Designing a minibinder against a Shimia DUF1801 protein

Our target was a DUF1801 domain-containing protein from Shimia, possibly just one domain of it. The site was a surface of strands and loops, with a tryptophan, two histidines and several positively charged side chains.

The target sequence: MTVSSYIDSLPPAPRAHLNLLQQIIRNAADTSAATPLTENLKWGQPSYAPPKGMGTPIRLSWSEKTPDHVAFLVHCQTSLVEEWRLMFGETYVFDGNRAVHLQVAQPLPKDALHQMAVMALTYHTRKP

The starting binder, 64 residues long: GPYNAEAVERNYDPADVALYFRIYRRHRRRKGGRPLDEDDDDRMDEEFERLRAERRERERRRAA

Here is the predicted structure of the unmutated complex.
Amino acid sequence: MTVSSYIDSLPPAPRAHLNLLQQIIRNAADTSAATPLTENLKWGQPSYAPPKGMGTPIRLSWSEKTPDHVAFLVHCQTSLVEEWRLMFGETYVFDGNRAVHLQVAQPLPKDALHQMAVMALTYHTRKP
Amino acid sequence: GPYNAEAVERNYDPADVALYFRIYRRHRRRKGGRPLDEDDDDRMDEEFERLRAERRERERRRAA
């Protein structure tokens, strides 16, 4: 199963969100020259990995058990979610050290997510 | 807990879950209690997929 076929199998609302998130991640990779992305499913979750040593992978998820949000995930050992909390405060819902949660019923914050994606995709080469 | 644990339990059958946690515990012991990093998780994922594929191939041959 590919990332595209997985996303296409979702209900319309989470599918639309994951498609837009995928485009945001791809645009962030192009903007930051963190290319090519390796795109595959990891543990049933879309994964977008920059070249090794440049940054850290982003994963996307949606679950029927928590249908009202999608998740934009990073490795829990990075400082990324801590950095995002400092930048954005209480504007977004962050989960532990691994995710920002995005409501399916709300428009995606494209500019903020672009910035979050750039930070992840350049994690190992950028200045903190 | 381990970075992938929830996704593994939700998305995979019990034999795969058991395999994942055996791999995880071995890697954690080799790290001596230090947290597993991205490279550790990549190595674990590769090992898991290989061993799962080998097991499923043996099961398919036996069922044929």

Every structure and outcome here came from computation, and none was measured in an experiment.

At the start, the binder met target Trp43 with side chains from three helices and a loop, and also reached target residues such as Lys42, Arg59 and His75. A script chose the swaps. Each design was made from the best one so far, which I will call the parent sequence, and compared with it.

1. We began with Asn11→Lys in the binder's first helix, where the asparagine had hydrogen-bonded to the backbone of target Trp43. The swap was predicted to destabilize the complex and was set aside. No reliable binding arrangement emerged, so I can only infer that a long, charged lysine was a poor substitute for a short amide next to the target's backbone.

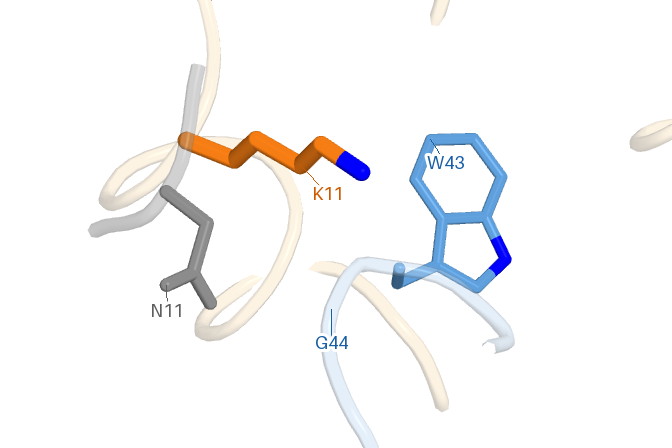
Binder Asn11→Lys beside target Trp43 and Gly44, with the old side chain in gray, the new one in orange and target residues in blue. The close-ups each come from a single predicted structure, whose polar contacts are dashed; the description keeps to bonds found in a majority of the models.

2. In the second helix, Tyr20→Met replaced a binder ring that lay against target Trp43. The prediction was a less stable complex, and the tyrosine stayed. The binder could not be placed with confidence. Methionine is hydrophobic too, but its flexible chain may have lacked the broad, rigid surface that tyrosine offered the tryptophan.

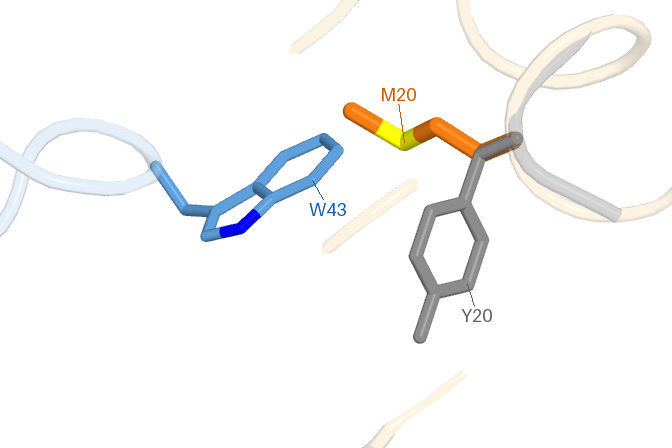
Binder Tyr20→Met near target Trp43, with the variant laid onto the parent's pose.

3. Binder Val8, in the first helix, also touched target Trp43, and this design tried Val8→Trp. It was predicted to destabilize the complex, so valine was retained. The docking became uncertain, plausibly because a large double ring did not fit where a small branched side chain had sat.

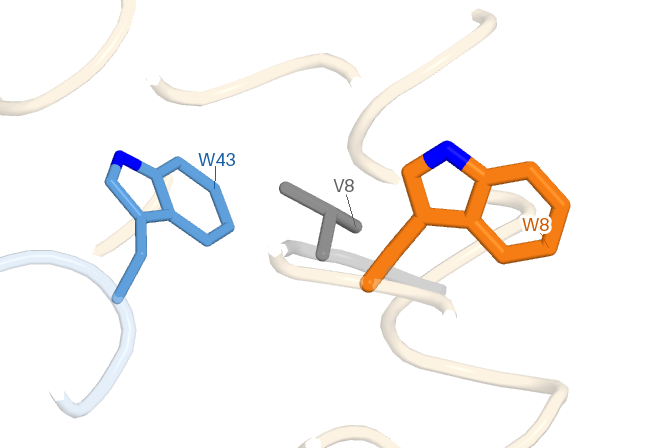
Binder Val8→Trp superimposed on the parent's pose, with target Trp43.

4. Asp41→Leu took us to the binder's third helix, where the aspartate made a hydrogen bond to target His75. Predicted stability fell, and the parent sequence stood. There was no dependable structure to inspect, but leucine's side chain cannot hydrogen-bond, and it probably left a polar part of the target without a partner.

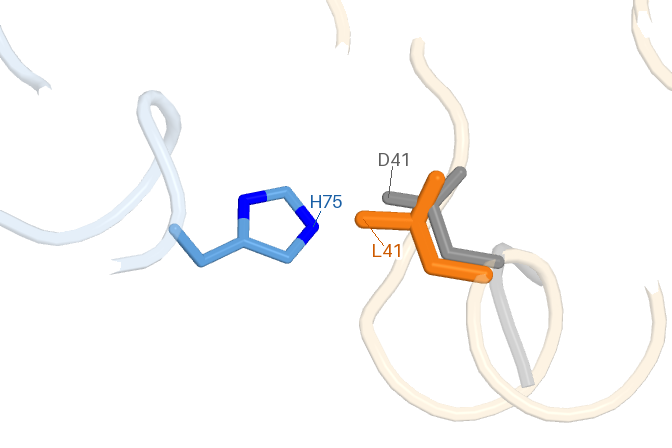
Binder Asp41→Leu next to target His75.

5. The swap Tyr12→Met changed the loop after the binder's first helix, where tyrosine rested on target Trp43. This was predicted to destabilize the complex and was not kept. The new contacts could not be trusted. As at binder position 20, a flexible chain seemed unable to do the work of an aromatic ring.

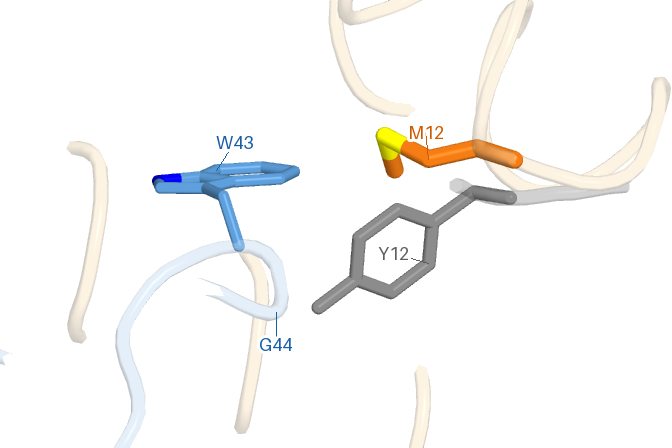
Binder Tyr12→Met overlaid on the parent's pose, with target Trp43 and Gly44.

6. With Asn11→Ile we returned to the binder amide that bonded to the backbone of target Trp43. The complex was computed to be less stable, and asparagine remained. The binder found no convincing position. A charged and a hydrophobic replacement had now fared alike, suggesting that the amide's short-range hydrogen bond mattered.

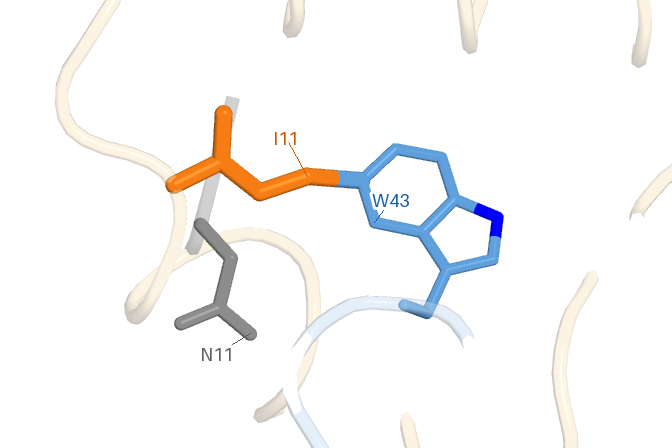
Binder Asn11→Ile alongside target Trp43.

7. Asp41→Asn kept the shape of the third-helix residue that hydrogen-bonded to target His75, while removing its charge. The swap was predicted to destabilize the complex and was dropped. Its binding geometry was unresolved. Since asparagine can still form hydrogen bonds, this result and the leucine result together pointed to a preference for the carboxylate itself.

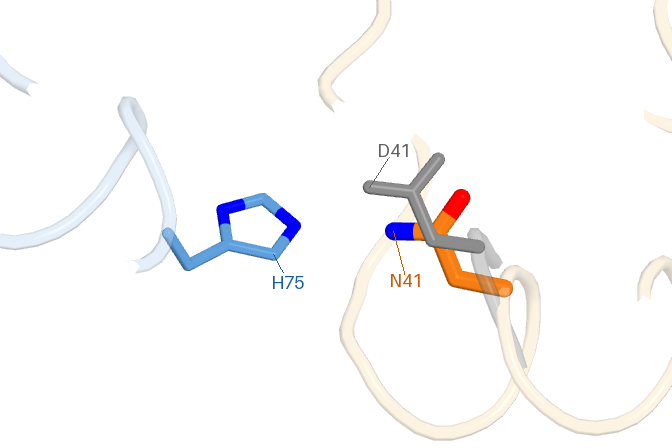
Binder Asp41→Asn with target His75.

8. Farther along the third helix, Phe48→Arg replaced another binder ring in contact with target Trp43. The predicted destabilization was large, and phenylalanine was kept. No trustworthy arrangement came out of this design. The likely cost was trading a nonpolar surface beside the tryptophan for a charge that prefers water.

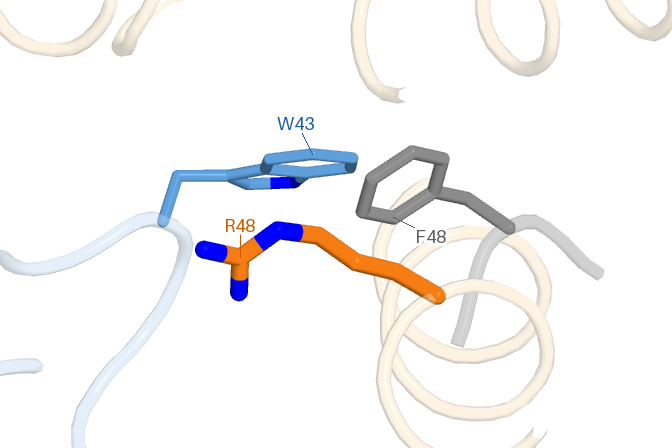
Binder Phe48→Arg and target Trp43.

9. Binder Asp45, also in the third helix, formed a salt bridge with target Lys42 and both touched and hydrogen-bonded to target Trp43. The swap was Asp45→His. It was predicted to stabilize the complex greatly, and this design became the parent sequence. The histidine lay against both target residues and hydrogen-bonded to the Trp43 backbone. Elsewhere, binder Asn11 gained contact with target Gly44, binder Tyr12 bonded to that glycine's backbone, and binder Asp41 moved its hydrogen bond from target His75 to Trp43. My inference is that the ring seated the binder more snugly around this loop, outweighing the lost salt bridge.

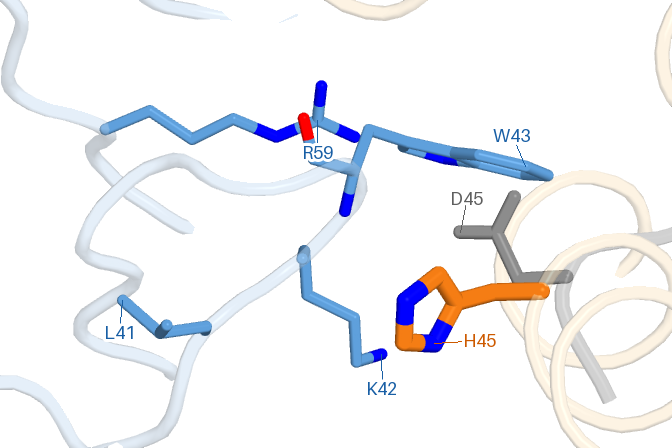
Binder Asp45→His among target Leu41, Lys42, Trp43 and Arg59.

10. At the binder's amino terminus, Gly1→Phe altered a residue with no persistent target contact. Predicted stability was essentially unchanged, so glycine stayed. The phenylalanine found no lasting partner either, and presumably a hydrophobic ring added little with nothing to rest on.

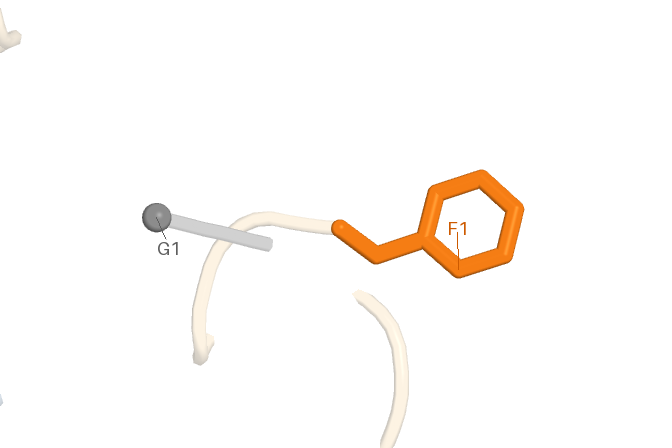
Binder Gly1→Phe, with the old binder laid onto the new pose and no target residue close enough to draw.

11. Met44→Tyr changed a third-helix binder residue that leaned on target Trp43 in the parent sequence. It was predicted to destabilize the complex severely and was discarded. Tyrosine only grazed the tryptophan, although the backbone of binder Leu36 gained a hydrogen bond to target His75. This spot probably suited a chain that could bend around the tryptophan better than it suited a rigid ring.

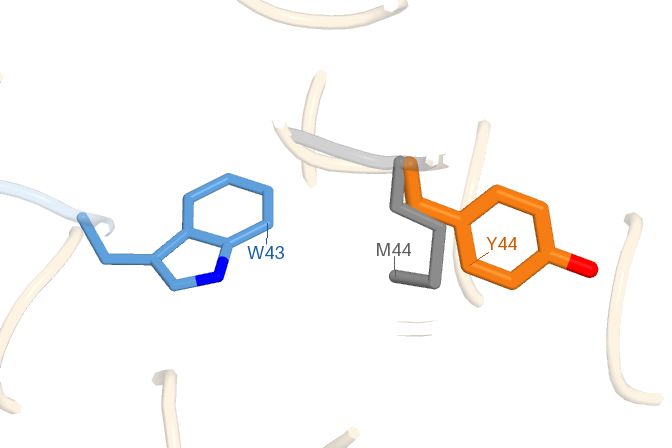
Binder Met44→Tyr beside target Trp43.

12. In the loop before the third helix, binder Pro35 touched target Gln77, and here the swap was Pro35→Ser. The complex was predicted to be about as stable as before, and the parent sequence was retained. Serine made the same contact, which suggested that proline's rigid ring was not essential there.

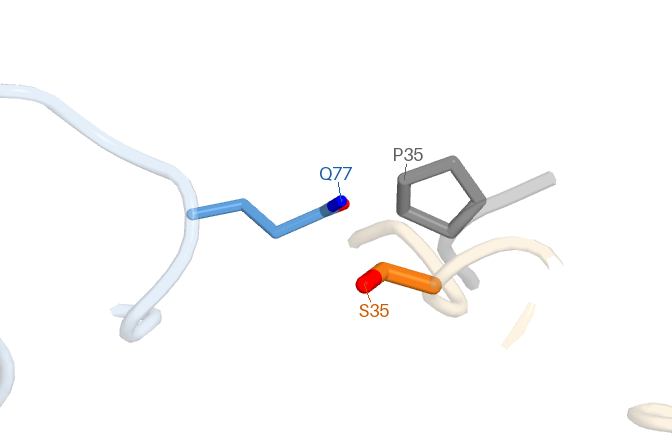
Binder Pro35→Ser near target Gln77.

13. His45→Glu exchanged the binder histidine that lay against target Lys42 and Trp43 and bonded to the latter's backbone. The computed effect was destabilizing, so histidine remained. Glutamate preserved those contacts and added a salt bridge to Lys42, but binder Tyr12 lost its hydrogen bond to target Gly44. Both acids at this position had paired with the lysine and both trailed histidine, so the ring's fit apparently counted for more than charge pairing.

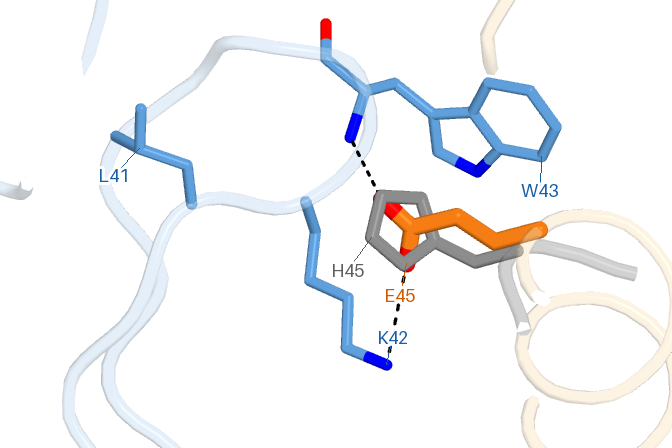
Binder His45→Glu with target Leu41, Lys42 and Trp43.

14. Next came Tyr12→Ala, at the binder loop residue that now both touched target Trp43 and hydrogen-bonded to the backbone of target Gly44. A large destabilization was predicted, and the swap was not carried forward. Alanine made no consistent contact, and neighboring binder Asn11 lost its hold on both target residues. Taken with the methionine result, this suggested that tyrosine supplied contacts of its own while helping to position its neighbor.

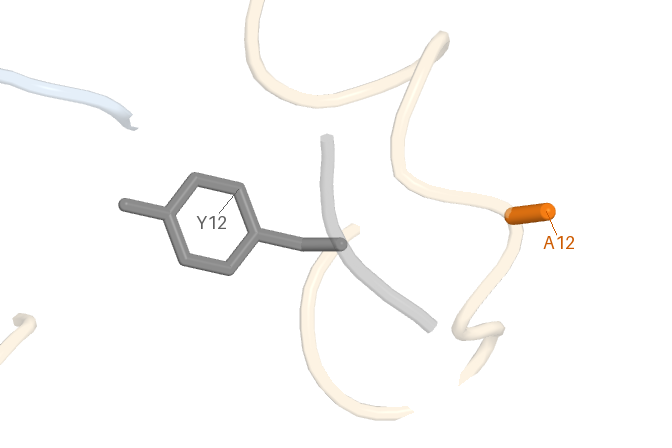
Binder Tyr12→Ala, with the old binder superimposed on the new pose and no target residue within drawing range.

15. In this parent sequence, binder Asp41 hydrogen-bonded to target Trp43 and formed a salt bridge with target Arg59. Asp41→Lys was predicted to destabilize the complex sharply, and aspartate stayed. The binder's placement was too uncertain to read, but repulsion from the arginine was a reasonable explanation. Leucine, asparagine and lysine had all removed the negative charge, and all had fallen behind their parents.

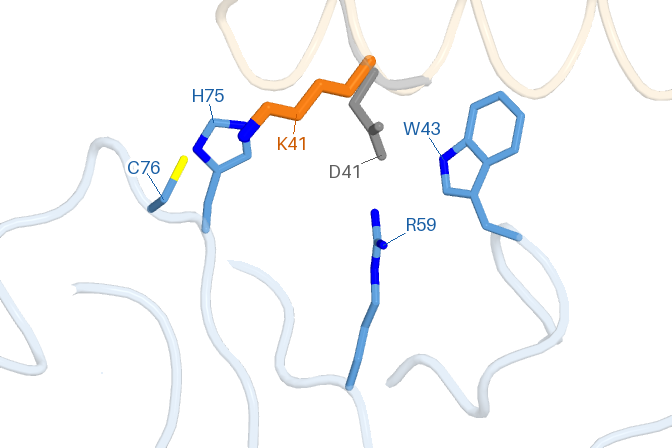
Binder Asp41→Lys laid onto the parent's pose, with target Trp43, Arg59, His75 and Cys76.

16. Early in the first helix, Asn4→Ile replaced a binder residue that touched target Trp43 and hydrogen-bonded to target Arg59. The design was predicted to form a less stable complex and was left behind. Isoleucine still met the tryptophan but gave up the bond to arginine. Binder Tyr3 also lost contact with target Val74 and His75, while binder Asp41 switched its hydrogen bond from Trp43 back to His75. The amide may therefore have helped align this whole part of the interface.

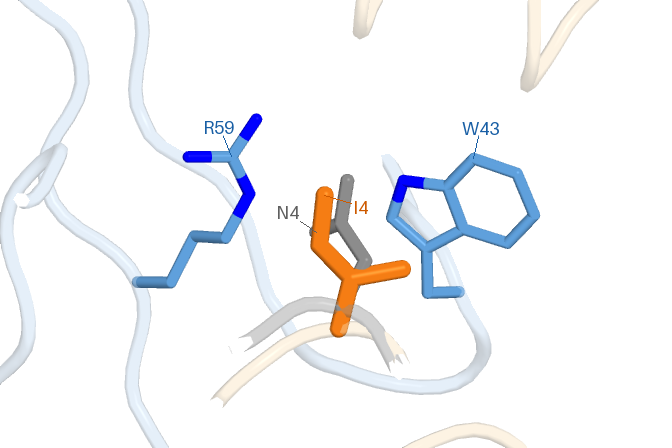
Binder Asn4→Ile next to target Trp43 and Arg59.

17. Tyr3→Gln changed the binder's opening loop, where the ring contacted target Arg59, Val74, His75, Cys76 and Arg98. The swap was predicted to stabilize the complex, and it joined His45 in the parent sequence. Glutamine lay against His75 and Cys76 and hydrogen-bonded to the Cys76 backbone, while its own backbone bonded to Arg98. The backbone of binder Asp37 also gained a bond to target His75, though binder Asp41 lost its salt bridge to target Arg59. Well-placed hydrogen bonds seemed to suit this polar patch better than broad contact from a ring.

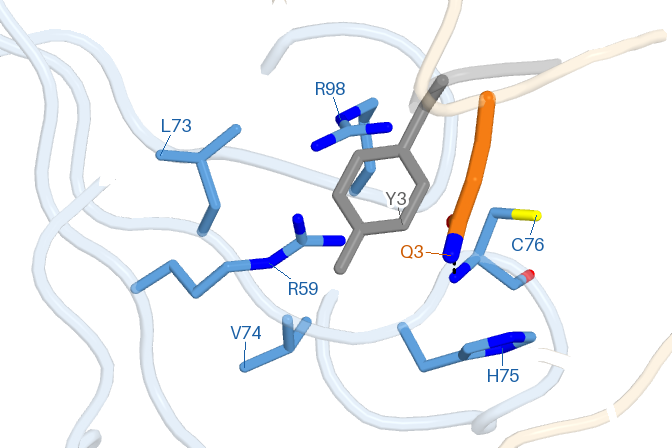
Binder Tyr3→Gln among target Arg59, Val74, His75, Cys76 and Arg98.

18. Asp40→Glu lengthened a third-helix binder side chain that had no regular contact with the target. It was predicted to destabilize the complex, so aspartate was kept. Glutamate made no steady contact either, yet binder Gln3 lost its interactions with target His75, Cys76 and Arg98. The contacts did not explain how the swap produced that indirect effect.

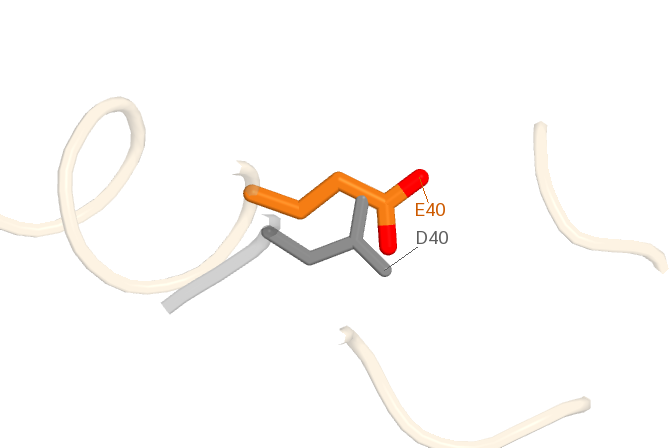
Binder Asp40→Glu, with no target residue near enough to be shown.

The best design overall was design 17, carrying Tyr3→Gln + Asp45→His. It was predicted to form a far more stable complex than the starting binder, and its interface was modelled with confidence.

Its sequence: GPQNAEAVERNYDPADVALYFRIYRRHRRRKGGRPLDEDDDDRMHEEFERLRAERRERERRRAA

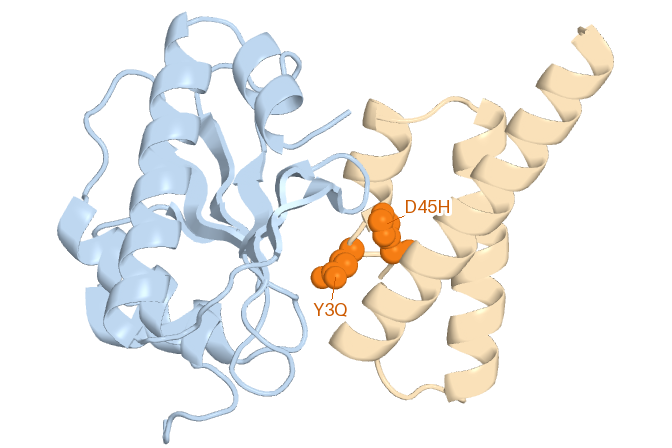
The whole final complex, with the target in pale blue, the binder in pale orange and the side chains from Tyr3→Gln + Asp45→His as orange spheres.

So what did this target want from a binder? Above all, the predictions favored a close fit around target Trp43. On the binder, that meant aromatic rings at positions 12, 20 and 48, a small valine at 8 and a flexible methionine at 44. At binder position 45 they preferred histidine to either acid, even though the acids paired with target Lys42.

They also favored hydrogen bonds to the target's backbone: binder Asn11 and His45 to target Trp43, binder Tyr12 to target Gly44, and binder Gln3 to target Cys76. An amide at binder position 4 and a carboxylate at 41 completed the polar contacts around the tryptophan. The swaps at binder positions 1 and 35 made little difference, whereas position 40 preferred aspartate to glutamate despite having no steady partner.

The predictions argued against adding large rings at binder positions 8 and 44, removing the rings already around the tryptophan, making the polar residues at 4, 11 or 41 hydrophobic, and placing positive charge at 11, 41 or 48.